# Side-chain substitutions at the interface of a minibinder and a DinB-like protein

A glutamate stood out at the target site, a charged side chain among prolines, leucines and isoleucines. The target was a DinB-like domain-containing protein from Bacillales, and the binder an 89-residue helical minibinder. All structures and outcomes below reflect how a prediction model saw the interface, and none was measured in a laboratory.

Target sequence: MLTTTVSELKVLLQSVPRSFLALNPNELVQPRMEGKWSRLQILGHLCDSALHNVSRFVQMQHQTEPLSITPYHQDQWVESQQYVSAPIEEVLNLWISLNQSVIRVLSSMPETGESATCVLPDGSVVTMEWLAQDYVQHLKHHLQQIFGEHHNLGTE

Starting binder sequence: MKFNSKEEIELRKELEELVKEFEEGKISSEELFEKVKELRNKSKVDPKEWDKVVDKFKDAGIKDAQQARNFISFLILFIMVKIDELKNQ

The two are predicted to dock like this:
């Protein structure tokens, strides 16, 4: 199952940069709606998600007890990173590099790593495989917010 | 995706200097667009596609420093994606 997750990520790394070139540049930096992140800020949030999740994927492999997942304050991260005015190409390259790291960690993980567990904030216990797939689903959800629900990124 | 050649690195620096000149009031938005178009032959990117990117921003207009930075940042992204595509052919 990690093979499927890794394959999806590799497809997204190929398709997402080209998809960004098709966007209207003004739409990248404008809030989608009042009080909502711009598309650039959503991409920034995906960088933050990759950063936190690669840390989780590494830590889970090396603990005897399930890793307790601590949620992070997403709005504070997006604000502190200043994605609203960040250079567009820098945020995209950060997203690519962080996901290359995610791919490397997930691809090199021994079979026992797939069975490592974590405890979600609601107390439920899930596996590495579940968490990695949840990471990709969260990523795909936000990509649909950026490009639109009908946009084909090559993962289906 | 990154600029690897000396020519590509210098092109990025030239684009960033043009934004700085605009922010400092040394050039107008029209001069910014003209100077950016003059740089298109310093990359391996199709000049017609380069000019399409420039024209999108010309049509929208650039009214402040942030819009100029967005223009150059998007152009840099365009160049990076196109160079990466050439490497993977």
């Amino acid at each position: 199952m990690l093979t499927t997750t890794v394959s999806e990520l590799k497809v997204l790394l190929q398709s997402v940069p080209r998809s960004f070139l098709a966007l209207n540049p003004n739409e990248l930096v404008q809030p989608r709606m009042e009080g909502k992140w711009s598309r650039l800020q959503i991409l920034g949030h995906l960088c933050d998600s990759a950063l936190h999740n690669v840390s989780r994927f590494v830590q889970m492999q090396h603990q005897t007890e399930p890793l307790s997942i601590t949620p992070y304050h997403q709005d504070q991260w997006v604000e502190s990173q200043q994605y609203v005015s960040a250079p567009i190409e820098e945020v995209l390259n950060l997203w690519i590099s962080l996901n290359q790291s995610v791919i490397r960690v997930l691809s090199s993980m021994p079979e026992t790593g797939e069975s490592a567990t974590c405890v979600l904030p609601d107390g439920s216990v899930v596996t590495m495989e579940w968490l990695a797939q949840d990471y990709v689903q969260h990523l795909k959800h936000h990509l649909q917010q950026i490009f639109g629900e009908h946009h084909n990124l090559g993962t289906e | 995706m990154k600029f690897n050649s000396k020519e590509e690195i210098e092109l990025r620096k030239e684009l960033e200097e043009l934004v700085k000149e605009f922010e400092e009031g040394k050039i107008s938005s029209e001069e910014l667009f003209e100077k950016v178009k003059e740089l298109r032959n310093k990359s391996k990117v199709d000049p017609k596609e380069w000019d399409k990117v420039v024209d999108k921003f010309k049509d929208a207009g650039i009214k402040d420093a942030q819009q100029a930075r967005n223009f150059i940042s998007f152009l840099i992204l365009f160049i990076m994606v196109k160079i990466d595509e050439l490497k993977n052919q």

That glutamate, target Glu89, met binder helices 1 and 4. Each mutant was built on and compared with the reference, the best design up to that point.

## Helix 4 and its neighbours

The first mutant was R12W/S73R/F74Y. Binder Arg12 had formed salt bridges with target Glu89 and Glu90, Ser73 had hydrogen-bonded to the target backbone at Ile88 and Glu89, and Phe74 had rested against target Leu21, Pro25 and Leu28. The combination was predicted to impair binding severely, and no reliable pose emerged. Crowding at the small serine's position was one plausible cause.

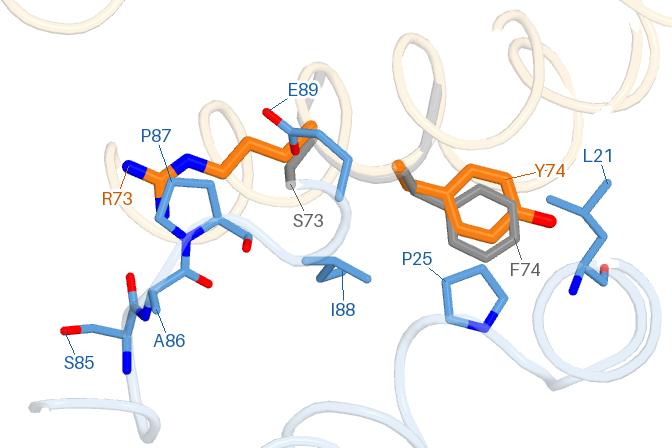
F74Y and S73R overlaid on the reference pose near target Pro25, Ile88 and Glu89, with old side chains gray, new ones orange and target residues blue. Each close-up shows one of several predicted models, with close polar atoms joined by dashes; the text follows the consensus of the predictions, so the two can differ.

F74M/E85A replaced the same ring and binder Glu85, the salt-bridge partner of target Arg18. This pair was expected to hurt. Met74 kept target Leu21 and Pro25 but traded Leu28 for Ile88, while Ala85 made no lasting contact. Either change could have been responsible.

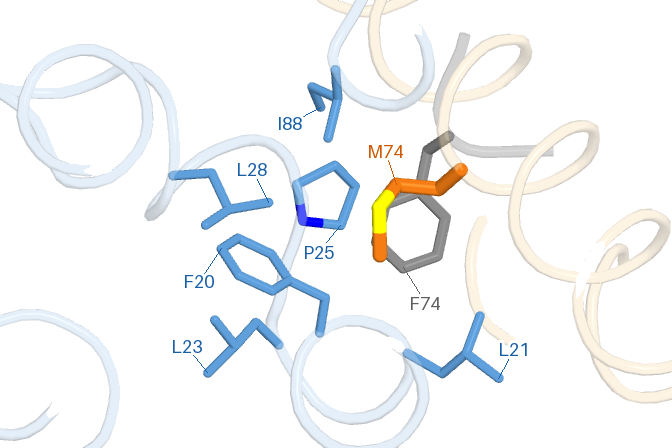
F74M among target Leu21, Pro25, Leu28 and Ile88.

E85K alone reversed the charge facing target Arg18, and was predicted to diminish binding. Lys85 found no steady partner, suggesting that the acid's pairing with the arginine had been useful.

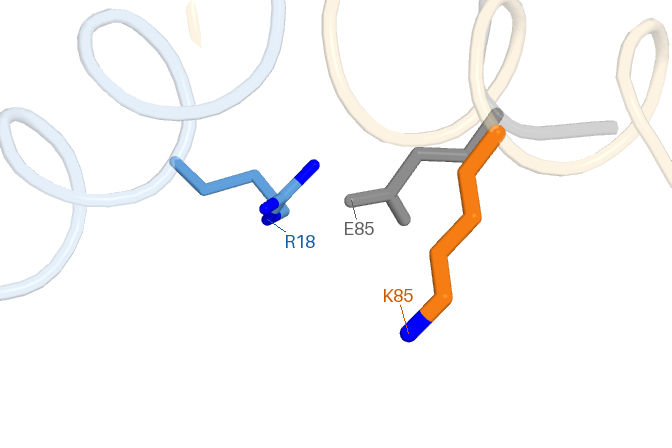
E85K beside target Arg18.

M80Q put an amide where binder Met80 had lain against target Glu89. The substitution was predicted to impair binding. Gln80 hydrogen-bonded to target Asn93, but that bond probably did not repay the lost packing and the cost of removing water from the amide.

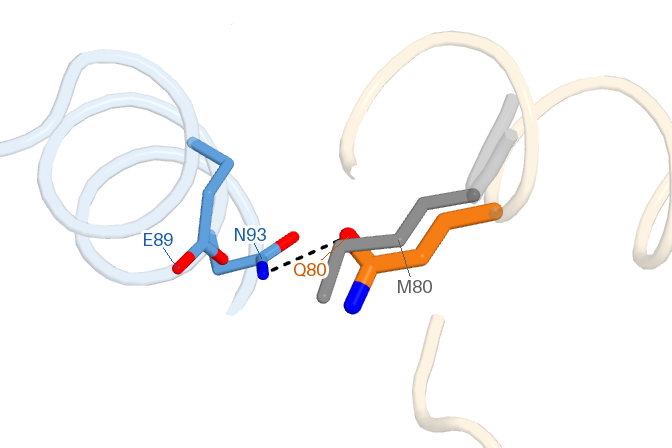
M80Q with target Glu89 and Asn93.

Before M1L/F57M/F78Y, binder Met1 touched target Pro17 and Ile96 and made a backbone hydrogen bond to Asn93, while Phe57 met target Pro25 and Phe78 met target Leu21. Together the substitutions were predicted to improve binding, and the mutant became the reference. Leu1 kept target Asn93 and Ile96, Met57 reached target Asn24 as well as Pro25, and Tyr78 stayed on target Leu21. Binder Phe74 also gained target Leu23, so a closer fit along that loop may have contributed.

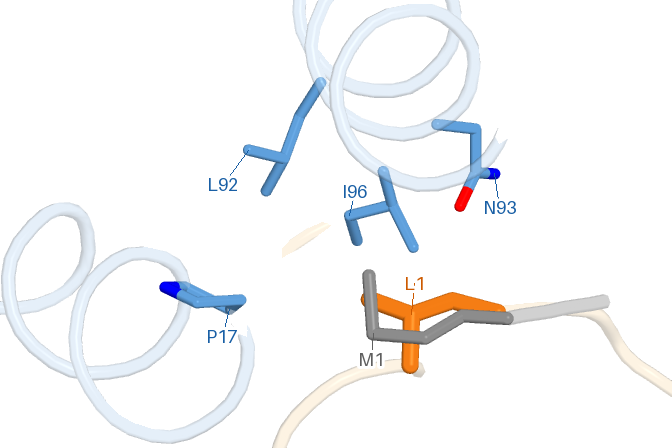
M1L near target Pro17, Asn93 and Ile96.

## Position 74 and the binder's N-terminal region

R12I/F74I removed binder Arg12, then paired with target Glu89, and the ring that spanned target Leu21, Leu23, Asn24, Pro25 and Leu28. It was expected to hurt. Ile12 made no stable contact, and Ile74 reached only target Pro25. The shorter, branched side chain apparently could not cover the patch, although the lost salt bridge may also have mattered.

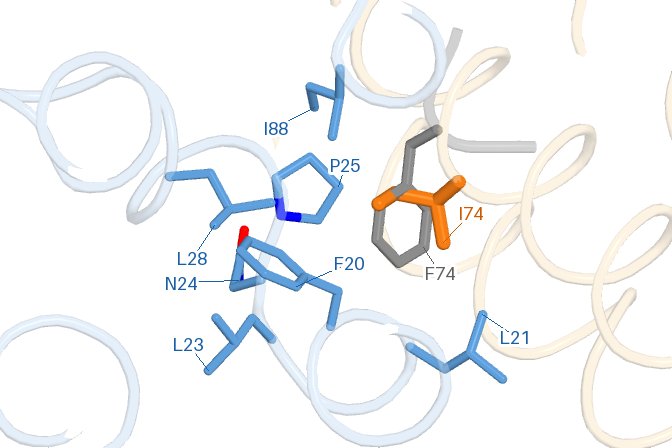
F74I against target Leu21, Leu23, Pro25 and Leu28.

E16I replaced a helix 1 glutamate that had no steady hold on the target. Predicted binding was essentially unchanged, and the substitution was not kept. Ile16 likewise stayed out of contact, which probably explained the indifference.

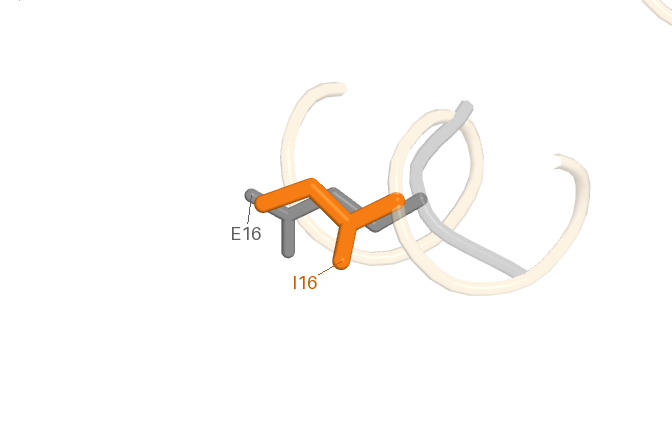
E16I, with no target residue near enough to be drawn.

N70E/F74W enlarged the ring over target Pro25 and replaced binder Asn70, which had only grazed target Pro25, Val29 and Ile88. The changes were predicted to diminish binding. Glu70 leaned on target Val29, and Trp74 hydrogen-bonded to the target Leu23 backbone but lost Asn24 and Leu28. The indole may have fitted this surface less well than the phenyl ring.

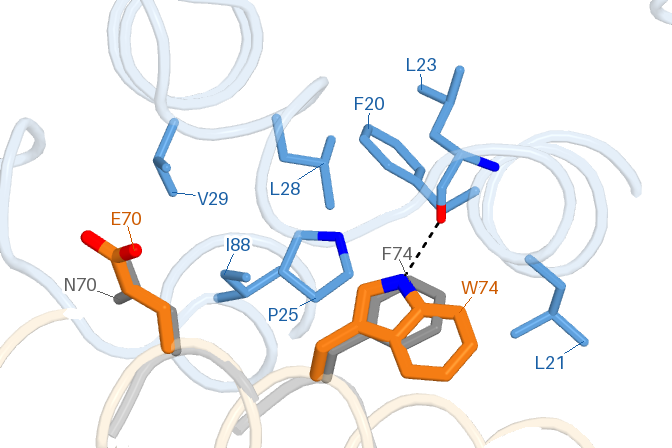
F74W and N70E near target Leu23, Pro25 and Val29.

L1N/F74L/E85W altered the binder's contacts with target Asn93 and Ile96, the Pro25 patch, and Arg18, respectively. This mutant was predicted to impair binding. Asn1 only brushed target Asn93, Leu74 retained just target Leu21 and Pro25, and Trp85 lay on target Ile96. The pose shifted and binder Ser73 lost its bonds to the target backbone, so the penalty was probably spread across the interface.

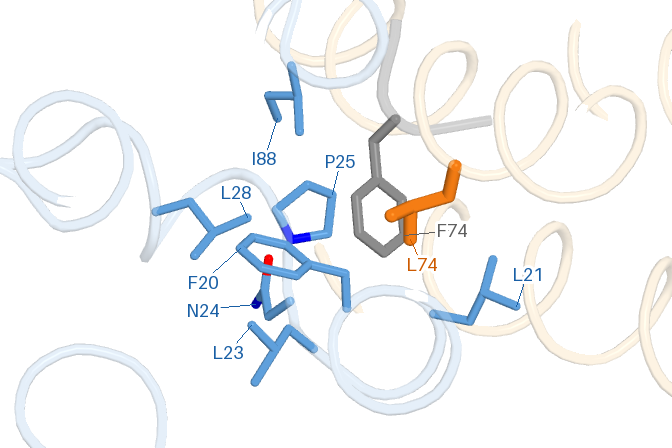
F74L with target Leu21, Asn24, Pro25 and Leu28.

In L1K/K82L, lysine replaced the leucine lying on target Ile96, and leucine replaced a lysine in faint contact with target Leu21. The exchange was expected to hurt badly, and the binder could not be placed with confidence. A charge beside the nonpolar Ile96 was a possible cause, though neither substitution was tested alone.

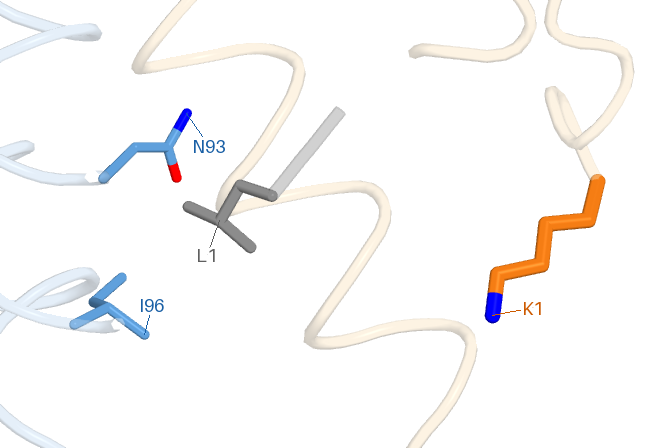
L1K overlaid on the reference pose near target Asn93 and Ile96.

## The nonpolar centre and the helix 3 edge

F71Y/L77D changed binder Phe71, which had skimmed target Pro25, and Leu77, which had sat against target Glu89 and Leu92. The substitutions were predicted to diminish binding sharply, leaving no dependable pose. Asp77 would presumably have placed a negative charge next to both an acid and a hydrophobic side chain.

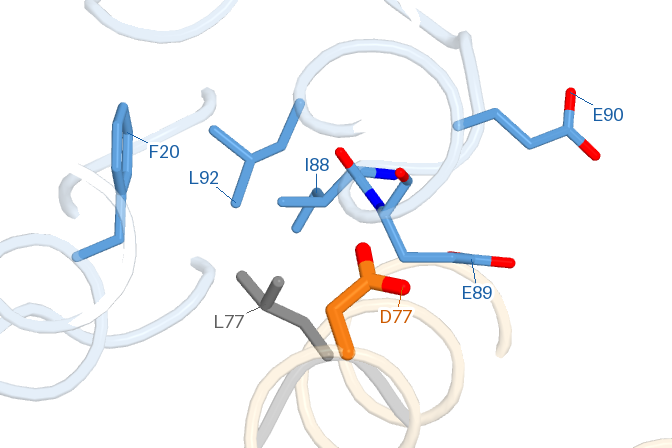
L77D overlaid on the reference pose among target Ile88, Glu89 and Leu92.

A60L lengthened a helix 3 side chain that had scarcely reached target Asn26. It was predicted to boost binding and was carried forward. Leu60 settled against target Asn24 and Pro25, and binder Leu77 gained target Ile88, although Phe74 lost target Leu21. The leucine likely covered surface that alanine had left exposed.

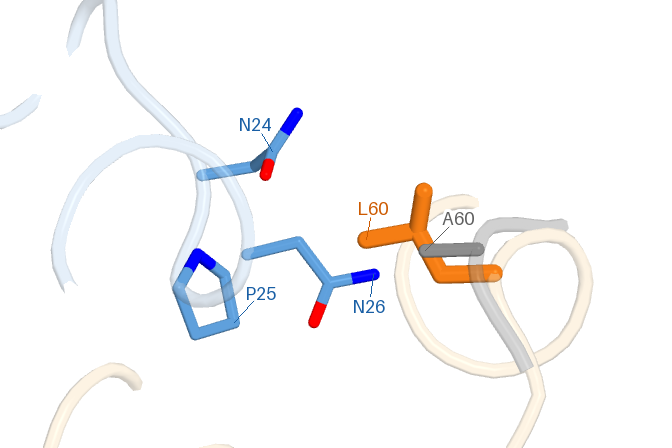
A60L beside target Asn24, Pro25 and Asn26.

L1I/F74Y reshaped the residue next to target Asn93 and Ile96 and added a hydroxyl to the ring on target Leu23, Asn24, Pro25 and Leu28. These changes were expected to hurt. Tyr74 kept that packing and hydrogen-bonded to the target backbone at Leu21 and Leu23, whereas Ile1 left its partners for target Pro17. The N-terminal losses, or the cost of burying a hydroxyl, may have outweighed the new bonds.

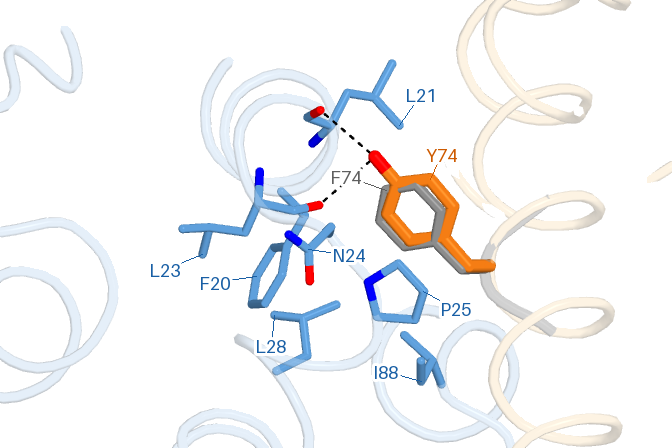
F74Y with target Leu21, Leu23, Asn24, Pro25 and Leu28.

M57F/L60A restored the starting residues at two helix 3 positions, both then touching target Pro25, with Leu60 also on target Asn24. The reversion was predicted to impair binding greatly. Phe57 still met target Pro25, but Ala60 hardly reached the target, and binder Phe74 and Leu77 lost part of their packing. The drop exceeded the earlier gain from A60L, hinting that Met57 also mattered.

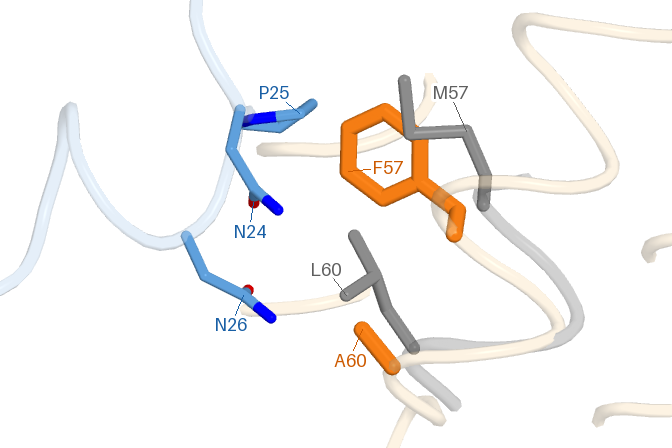
L60A and M57F near target Asn24, Pro25 and Asn26.

## The periphery and the target's acidic pair

I83L altered a helix 4 residue without a persistent target contact. It was expected to make little difference, and the reference stood. Leu83 also stayed off the target, consistent with a position that tolerated a conservative exchange.

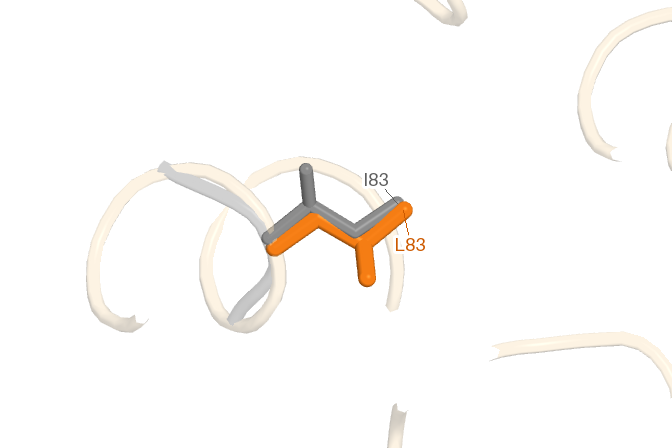
I83L, with no target residue within drawing range.

R12K/E16K replaced binder Arg12, which had bridged target Glu89 and Glu90, and the unengaged Glu16. The pair was expected to help, and this mutant became the reference. Lys12 only grazed target Glu89, while Lys16 formed a salt bridge with target Glu90. A more positive helix 1 probably suited these acids, since merely removing the charge with E16I had been neutral.

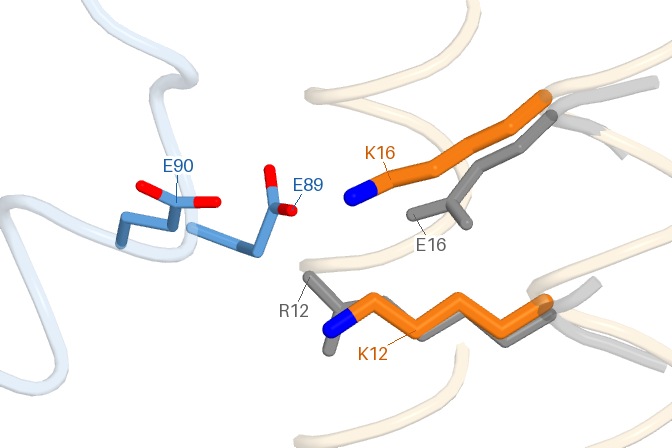
R12K and E16K opposite target Glu89 and Glu90.

L77Y introduced a ring where leucine had fitted against target Ile88, Glu89 and Leu92. This was predicted to diminish binding steeply. Tyr77 reached target Pro17, Phe20 and Leu21 and hydrogen-bonded to the Pro17 backbone, but binder Lys16 lost its salt bridge and Leu60 left target Pro25. The extra bulk seemed to gain local contacts by disturbing others.

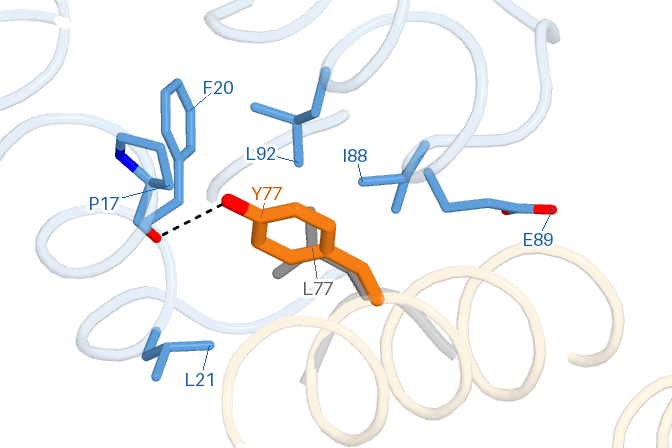
L77Y among target Pro17, Phe20, Leu21, Glu89 and Leu92.

## The whole interface

The best design carried M1L/R12K/E16K/F57M/A60L/F78Y. Together these substitutions were predicted to improve binding greatly over the start, with a confidently modelled interface.

Final binder sequence: LKFNSKEEIELKKELKELVKEFEEGKISSEELFEKVKELRNKSKVDPKEWDKVVDKMKDLGIKDAQQARNFISFLILYIMVKIDELKNQ

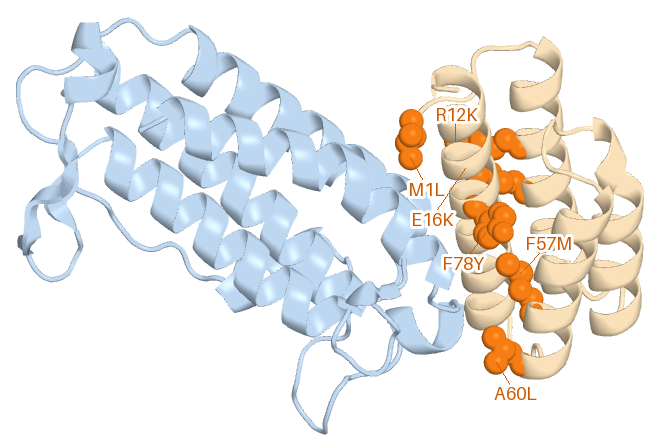
The final complex, with the target pale blue, the binder pale orange and side chains that differ from the start as orange spheres.

The predictions favored an interface carried by binder helix 4: a small Ser73 bonded to the target Ile88 backbone, Phe74 over the target Pro25 patch, and a medium-sized, nonpolar Leu77 against target Ile88, Glu89 and Leu92. Further along, they preferred methionine at 80 on target Glu89 and an acid at 85 facing target Arg18, while binder Tyr78, Val81 and Lys82 covered target Leu21. Around this core, they favored Leu1 on target Ile96, Leu60 and probably Met57 near target Pro25, and positive charge on helix 1 opposite target Glu90.

They disfavored lysine at binder position 85, glutamine at 80, and tyrosine or probably an acid at 77. Every mutant that replaced Phe74 also fared worse, although each carried other substitutions. New hydrogen bonds that came at the expense of existing packing were not expected to help.